Side-chain changes in a minibinder against a MarR family regulator

The target is a MarR family DNA-binding transcriptional regulator from Actinomycetes.

Target sequence: MAETDELVDALAQLSFAVVAALTEVAGRYDMSVVQVRLLGVLRDREPSMSTLGRHLGLDKSSVSGLVDRAQRRGLITRTPSPTDRRSSYVSMTDTGQALATRIAAEFATSIEALTEGLSPDERRLLTTLATRIVSADVH

Starting binder: SKRRRRRLFRRLLRLFLRLVKAMLRGDQDAIEEVFDELQELYEEMKDELTPEERRAVEKDLREAKKDGEYNEKYVFKAMYVIYRKLARED

Predicted structure:
């Protein structure tokens, strides 16, 4: 029972630190967290709008608003499906890709600073444990 | 007291989880709700902060709510100062 409370406290504190790093980096570029998530999904794929909604956990109108804002910033583009004109696919522009890469690099730097007190073995174990937790909750 | 601090920390943790969910979804209504509850929590515990910490939190809360809109970055920044205070006082 006391060990469970310590784990909850530790995970909460770690979560605060990680979210602090993410919001600070995103804020440097006038980005919200959901906008950063959008670019993250698009780094290696060009999904349909419906597939994008499922990845982000957003309904159709919320996805449309998010995409419209990113398109107005020149970060993404829509391409109508040649076989279904009600469908469109979403991809990053060169500007969006450059921004996503910069955000990812700065976030990684912040995470490295956050974890600099850990040995290489401790970093590897943390990665393994976190990956197991997230993989169990993938759906 | 130790019991009061634990209650405040659990309350803050619930707000943090709600804020993270709202930020992940871009849910502005949920961010507004979290902001309002964070202000109530701040008023309850602000005497535990130094004058400099109070000024920082109050600046962030002002920046979080401008022209009827809520900026998640500043809601989180204010919450983080309070969190660090509650986490360190052991």
């Amino acid at each position: 029972m006391a060990e469970t409370d310590e784990l909850v406290d530790a995970l909460a504190q770690l979560s605060f630190a990680v979210v602090a790093a993410l919001t600070e980096v995103a804020g440097r570029y006038d980005m919200s967290v959901v906008q950063v998530r959008l670019l993250g999904v698009l780094r290696d794929r060009e999904p349909s709008m419906s597939t994008l909604g499922r990845h982000l956990g957003l309904d159709k109108s919320s996805v449309s608003g998010l995409v419209d804002r990113a398109q107005r910033r020149g970060l993404i583009t829509r391409t109508p499906s040649p076989t279904d004109r009600r469908s469109s696919y979403v991809s990053m522009t060169d500007t969006g890709q450059a921004l996503a890469t910069r955000i990812a690099a700065e976030f990684a730097t912040s995470i490295e600073a956050l974890t600099e007190g850990l040995s290489p073995d401790e970093r590897r174990l943390l990665t393994t444990l976190a990956t197991r937790i997230v993989s169990a909750d993938v759906h | 007291s130790k019991r009061r601090r634990r209650r405040l920390f659990r309350r803050l943790l619930r707000l943090f989880l709600r804020l993270v969910k709202a930020m992940l979804r871009g849910d502005q209504d949920a961010i507004e709700e979290v902001f309002d509850e964070l202000q109530e929590l701040y008023e309850e515990m602000k005497d535990e902060l130094t004058p400099e910490e109070r000024r920082a939190v109050e600046k962030d809360l002002r920046e979080a709510k401008k022209d009827g809109e809520y900026n998640e970055k500043y809601v989180f920044k204010a919450m983080y100062v309070i969190y660090r205070k509650l986490a360190r006082e052991d």

All structures and binding outcomes here are computational estimates, and none has been measured.

The first candidate changes binder phenylalanine 16 to tryptophan and lysine 73 to glutamine, and is predicted to bind worse than the starting design. The larger ring meets the same target residues, Ser15, Phe16 and Val19, while Gln73 rests on target Gly27 and gives up a positive charge near Glu24. Either mutation could be responsible.

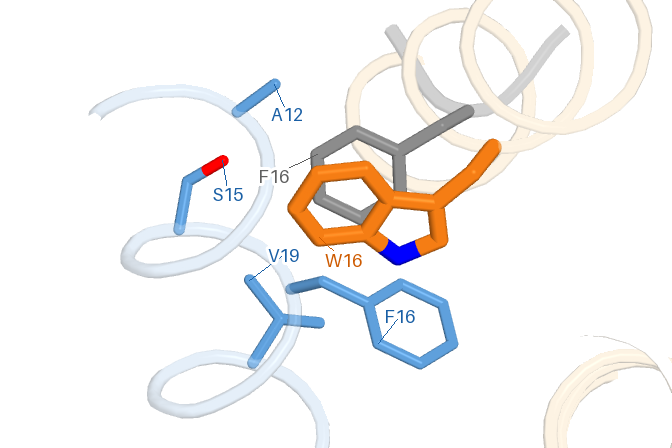
Binder phenylalanine 16 to tryptophan near target Ser15, Phe16 and Val19, with the old side chain gray, the new orange and target residues blue. The close-ups each come from a single predicted structure, whose polar contacts are dashed; a bond that most other predictions lack is treated as absent in the text.

Mutating phenylalanine 9 to lysine and arginine 25 to isoleucine ranks lower. Salt bridges form from Lys9 to target Asp9 and from Lys73 to target Glu24. Ile25 still lies against target Leu58, but its hydrocarbon side chain cannot keep the hydrogen bond to the Gly57 backbone, a loss that may outweigh the new charge pairs.

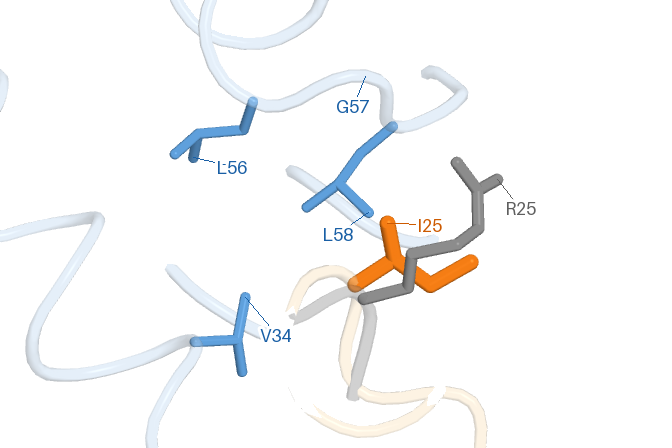
Arginine 25 to isoleucine, near target Gly57 and Leu58.

With lysine 73 to arginine and tyrosine 80 to glutamate, the binder is predicted to bind better, and this becomes the working design. On the binder's fourth helix, Arg73 forms a salt bridge with target Glu24 and packs against Gly27, both of which lysine only grazed. Glu80 makes less contact with target Phe16 and Ala20 than tyrosine did, so arginine's longer reach is the more evident explanation, though it is not tested alone.

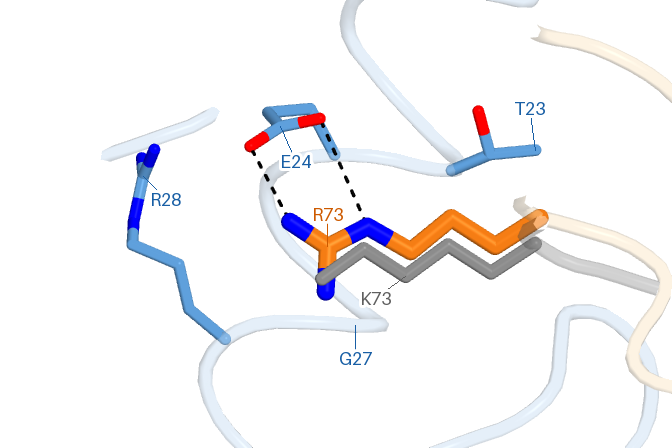
Lysine 73 to arginine, near target Glu24 and Gly27.

Methionine 23 to tyrosine, together with arginine 73 to tryptophan, scores far below the working design. The model cannot place this binder reliably. Met23 had fitted against target Thr23 and Val33, and Arg73 had paired with Glu24, so two bulky rings may crowd the site while removing a useful charge.

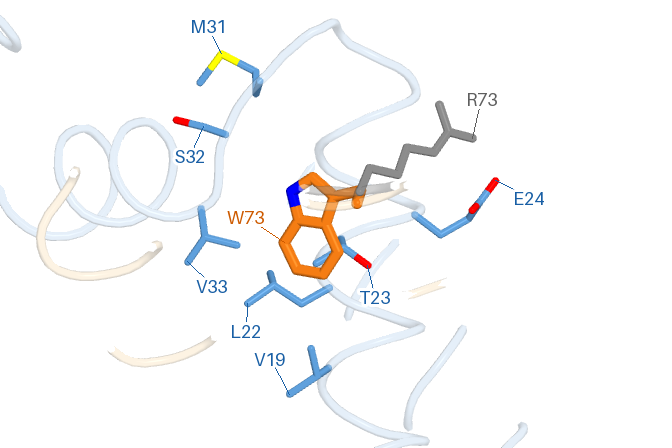
Arginine 73 to tryptophan, laid onto the earlier pose near target Thr23 and Glu24.

The pairing of phenylalanine 9 to methionine and leucine 13 to valine is computed to be unfavorable. Both sit on the binder's first helix. Met9 loses a faint contact with target Asp9, and Val13 brushes target Ala12 much as leucine did. Such small differences leave the result unexplained.

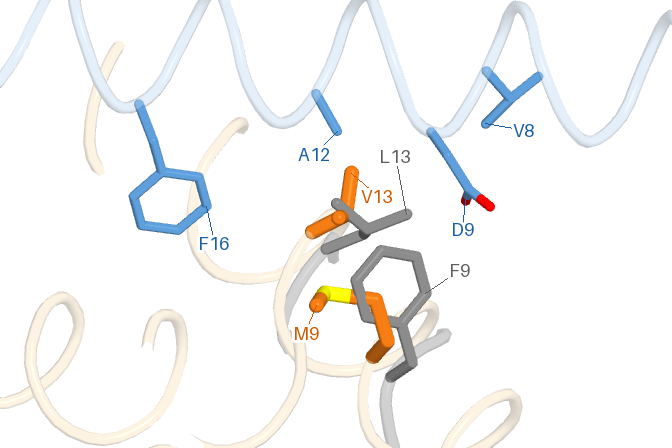
Phenylalanine 9 to methionine and leucine 13 to valine, near target Asp9 and Ala12.

A candidate with methionine 23 to leucine and glutamate 80 back to tyrosine ranks far lower. Leu23 keeps contact with target Val33 but loses both the packing on Thr23 and the backbone hydrogen bond to Val34. The restored tyrosine lies against target Phe16, which does not rescue the design and may itself be a cost.

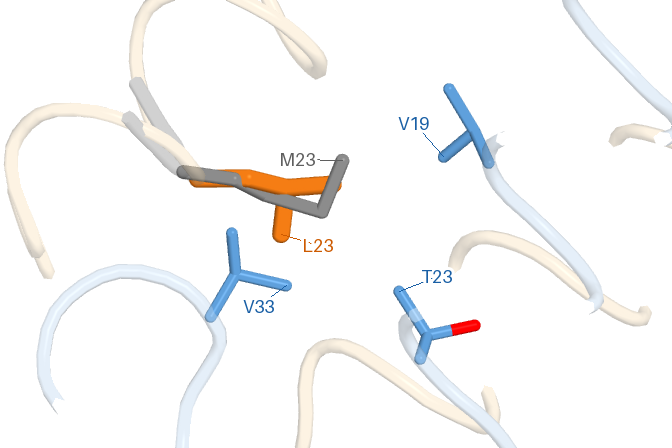
Methionine 23 to leucine, near target Thr23 and Val33.

Changing glycine 26 to lysine and glutamate 72 to alanine makes the binder far less likely to bind, by the model, and no dependable pose emerges. Alanine cannot reproduce the hydrogen bond from Glu72 to the backbone of target Val33, and is short for packing on Ser32. Lysine may also strain the binder loop beside target Val34, since glycine allows turns that other residues resist.

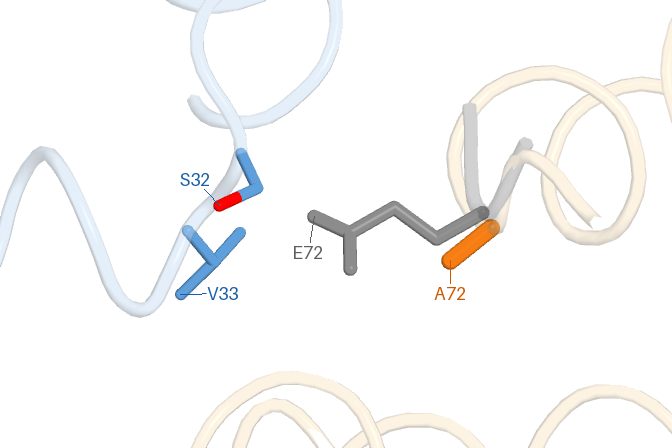
Glutamate 72 to alanine, laid onto the earlier pose near target Ser32 and Val33.

Phenylalanine 16 to leucine with methionine 23 to valine scores above the working design and replaces it. Both smaller side chains touch less: Leu16 keeps only target Phe16, and Val23 only target Val33. Nearby, however, binder Leu13 gains target Asp9 and Gln13, and binder Leu17 gains Ala12, suggesting that less bulk lets the first helix settle more closely. Valine gives up the same contacts that leucine did at position 23, so those losses alone are unlikely to explain the earlier drop.

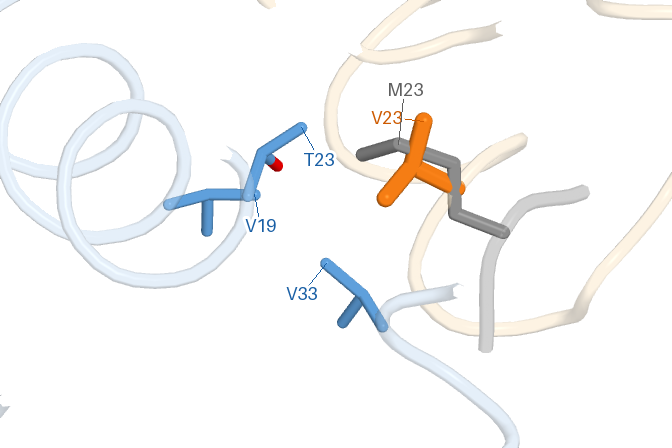
Methionine 23 to valine, near target Val19, Thr23 and Val33.

Arginine 25 to lysine and phenylalanine 76 to alanine leave the ranking about level, and the working design stays. Lysine preserves the hydrogen bond to target Gly57. Ala76 retains only Ala20 from a target patch that included Phe16, Val19 and Thr23, but binder Val23 and Arg73 pick up Val19 and Thr23, perhaps compensating for the missing ring.

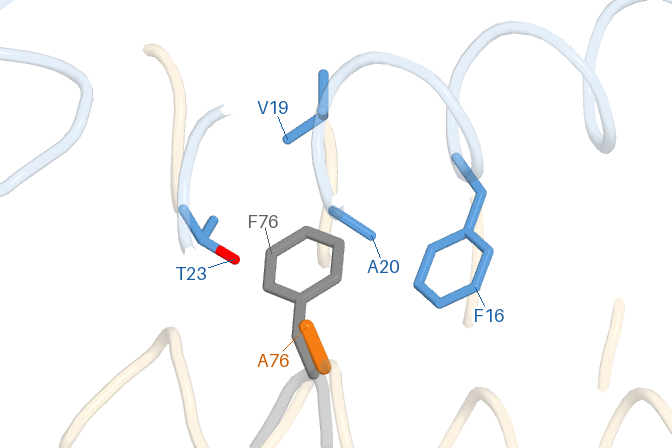
Phenylalanine 76 to alanine, near target Phe16, Val19, Ala20 and Thr23.

When valine 23 goes to isoleucine and lysine 77 to arginine, the design is predicted to bind far worse. Ile23 still meets target Val33, and Arg77 keeps the salt bridge to target Glu24. Yet binder Leu13 and Leu17 lose their recently gained contacts, as though the extra carbon at position 23 levers the helix away.

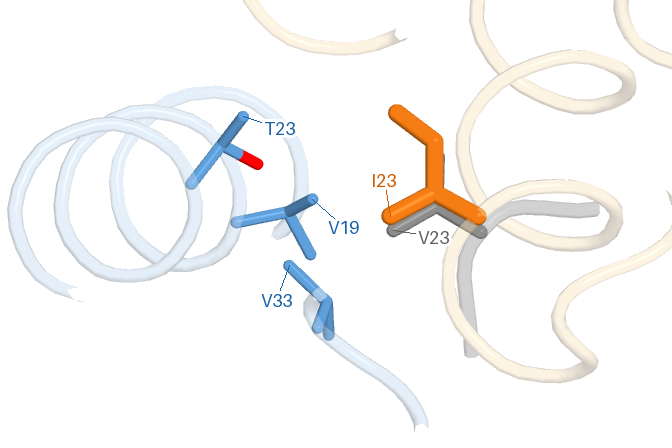
Valine 23 to isoleucine, near target Val19, Thr23 and Val33.

The combination of leucine 16 to isoleucine and glycine 26 to serine is computed to be strongly unfavorable. Ile16 stays against target Phe16 and Ser26 now contacts Val34, but binder Val20 loses target Phe16 and Lys77 loses its salt bridge. Branching closer to the backbone at position 16, or a less pliable loop, could shift the fit.

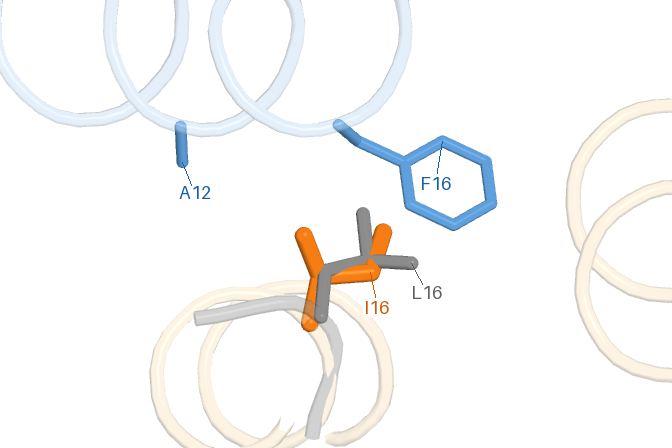
Leucine 16 to isoleucine, near target Ala12 and Phe16.

Valine 20 to tyrosine plus arginine 73 to phenylalanine ranks much lower, with the binder's placement left uncertain. Val20 had nestled against target Phe16 and Val19, where tyrosine may not fit. Phenylalanine can supply neither arginine's salt bridge to target Glu24 nor its hydrogen bond to the Gly27 backbone.

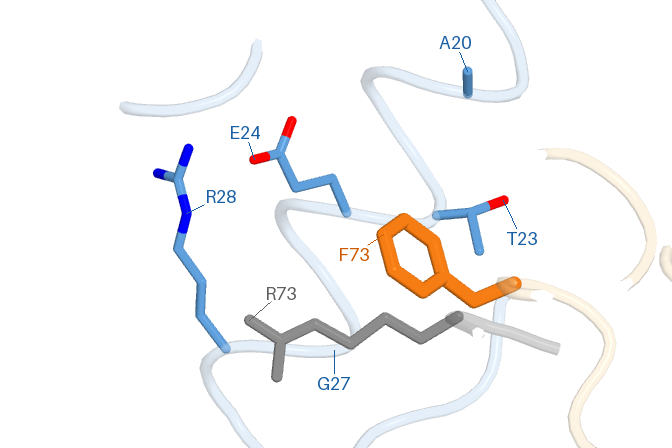
Arginine 73 to phenylalanine, laid onto the earlier pose near target Glu24 and Gly27.

Mutating both leucine 24 and glutamate 72 to tyrosine scores well below the working design. Tyr24 adds a hydrogen bond to target Arg37, and Tyr72 adds packing on Thr23 while still bonding to the Val33 backbone. Elsewhere, binder Leu13 loses target Gln13, Arg73 its bond to Gly27, and Lys77 its salt bridge. The rings seem to gain local contacts at their neighbors' expense.

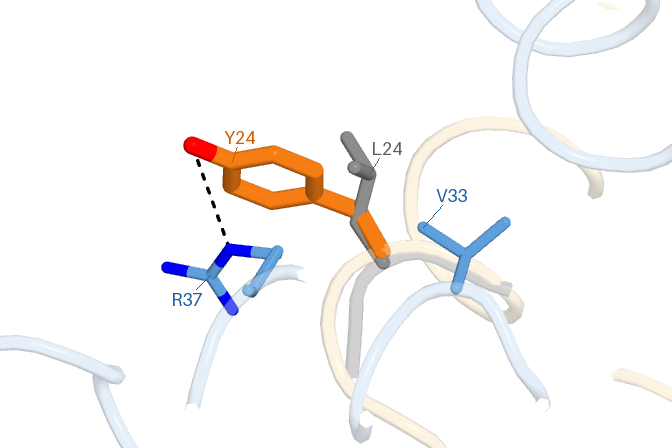
Leucine 24 to tyrosine, near target Val33 and Arg37.

With lysine 77 to arginine and tyrosine 83 to leucine, the binder is far more likely to bind, by the model, and both mutations enter the working design. Arg77 maintains the pairing with target Glu24. Leu83 trades a hydrogen bond to target Gln13 for nonpolar contact with Phe16, while still packing on Gln13. Binder Phe9 and Leu16 also gain target Gln13 and Ala12, suggesting a snugger fit. Because Arg77 appears in this gain too, Ile23 is the likelier cause of the earlier drop that involved both.

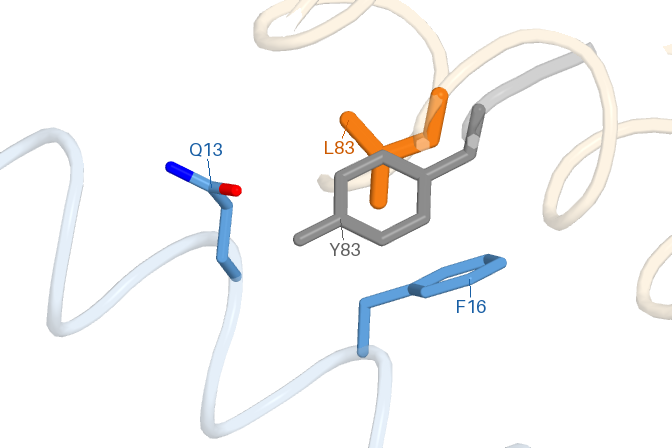
Tyrosine 83 to leucine, near target Gln13 and Phe16.

Leucine 13 to phenylalanine and leucine 24 to phenylalanine are together predicted to bind worse. Phe13 exchanges target Gln13 for Ala12, and Phe24 adds nothing to leucine's contacts with Arg37. Binder Arg10 loses its salt bridge to target Asp9 and Val20 loses Val19, consistent with added bulk displacing the first helix.

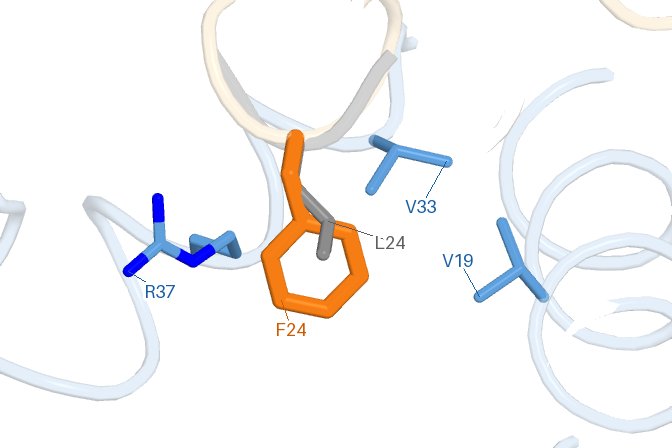
Leucine 24 to phenylalanine, near target Val33 and Arg37.

The candidate carrying leucine 17 to asparagine and glycine 26 to serine ranks lower. Polar Asn17 makes no lasting target contact, whereas leucine covered the methyl group of Ala12. Ser26 again meets target Val34, but binder Phe9, Leu16 and Leu24 each lose packing, so either mutation may loosen the helix.

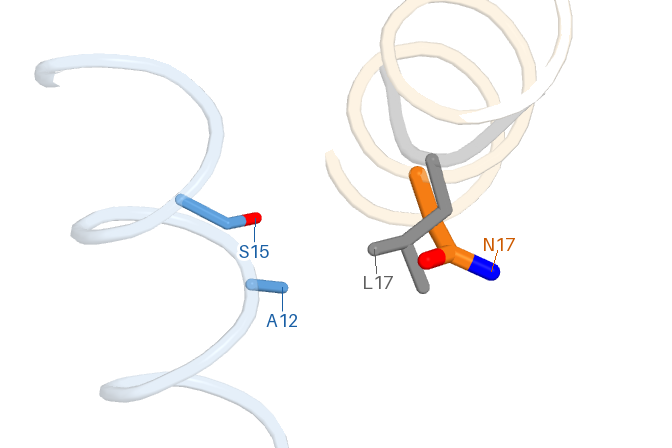
Leucine 17 to asparagine, near target Ala12 and Ser15.

Phenylalanine 76 to histidine with arginine 77 back to lysine is computed to be unfavorable. His76 covers the same largely nonpolar target patch with a more polar ring, and Lys77 no longer holds Glu24. Since alanine at position 76 was tolerated earlier, the cost may lie in burying polar atoms or in the lost salt bridge, although that bridge also vanished in the alanine candidate.

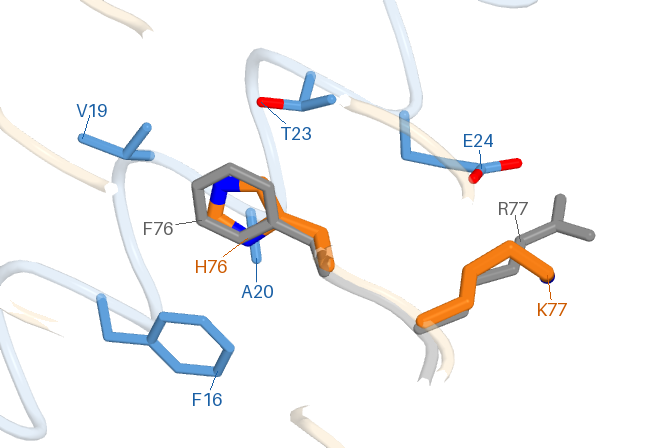
Phenylalanine 76 to histidine and arginine 77 to lysine, near target Phe16, Ala20 and Glu24.

The best design overall carries Leu16, Val23, Arg73, Arg77, Glu80 and Leu83. It ranks far above the start, with a confidently predicted interface.

Final binder: SKRRRRRLFRRLLRLLLRLVKAVLRGDQDAIEEVFDELQELYEEMKDELTPEERRAVEKDLREAKKDGEYNERYVFRAMEVILRKLARED

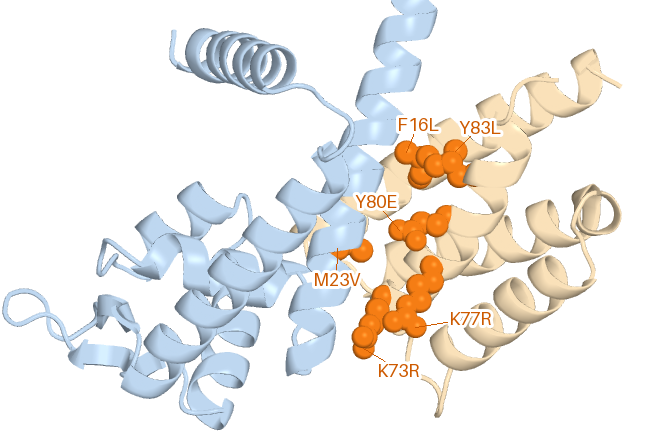
The final complex, with the target pale blue, the binder pale orange and side chains that differ from the start as orange spheres.

Mutations came in pairs, so preferences at single positions remain inferences. The predictions favor moderately sized nonpolar side chains along the target helix bearing Ala12, Gln13, Phe16 and Val19: leucine at binder positions 13, 16, 17 and 83, and valine at 20. Binder Phe76, Met79 and Glu80 also surround target Phe16, though the ring at 76 appears dispensable. Near target Val33 and Arg37, the model prefers valine at binder position 23, leucine at 24 and glycine at 26.

Around this core, the predictions favor binder Arg73 and Arg77 facing target Glu24, Arg10 facing Asp9, Glu72 bonding to the Val33 backbone, and arginine or lysine at 25 near Gly57. They disfavor aromatic replacements at binder positions 13, 20, 23, 24, 72 and 73, isoleucine at 16 or 23, and polar replacements at 17 or 76. An added contact seems to be worth little if it unseats the rest of the interface.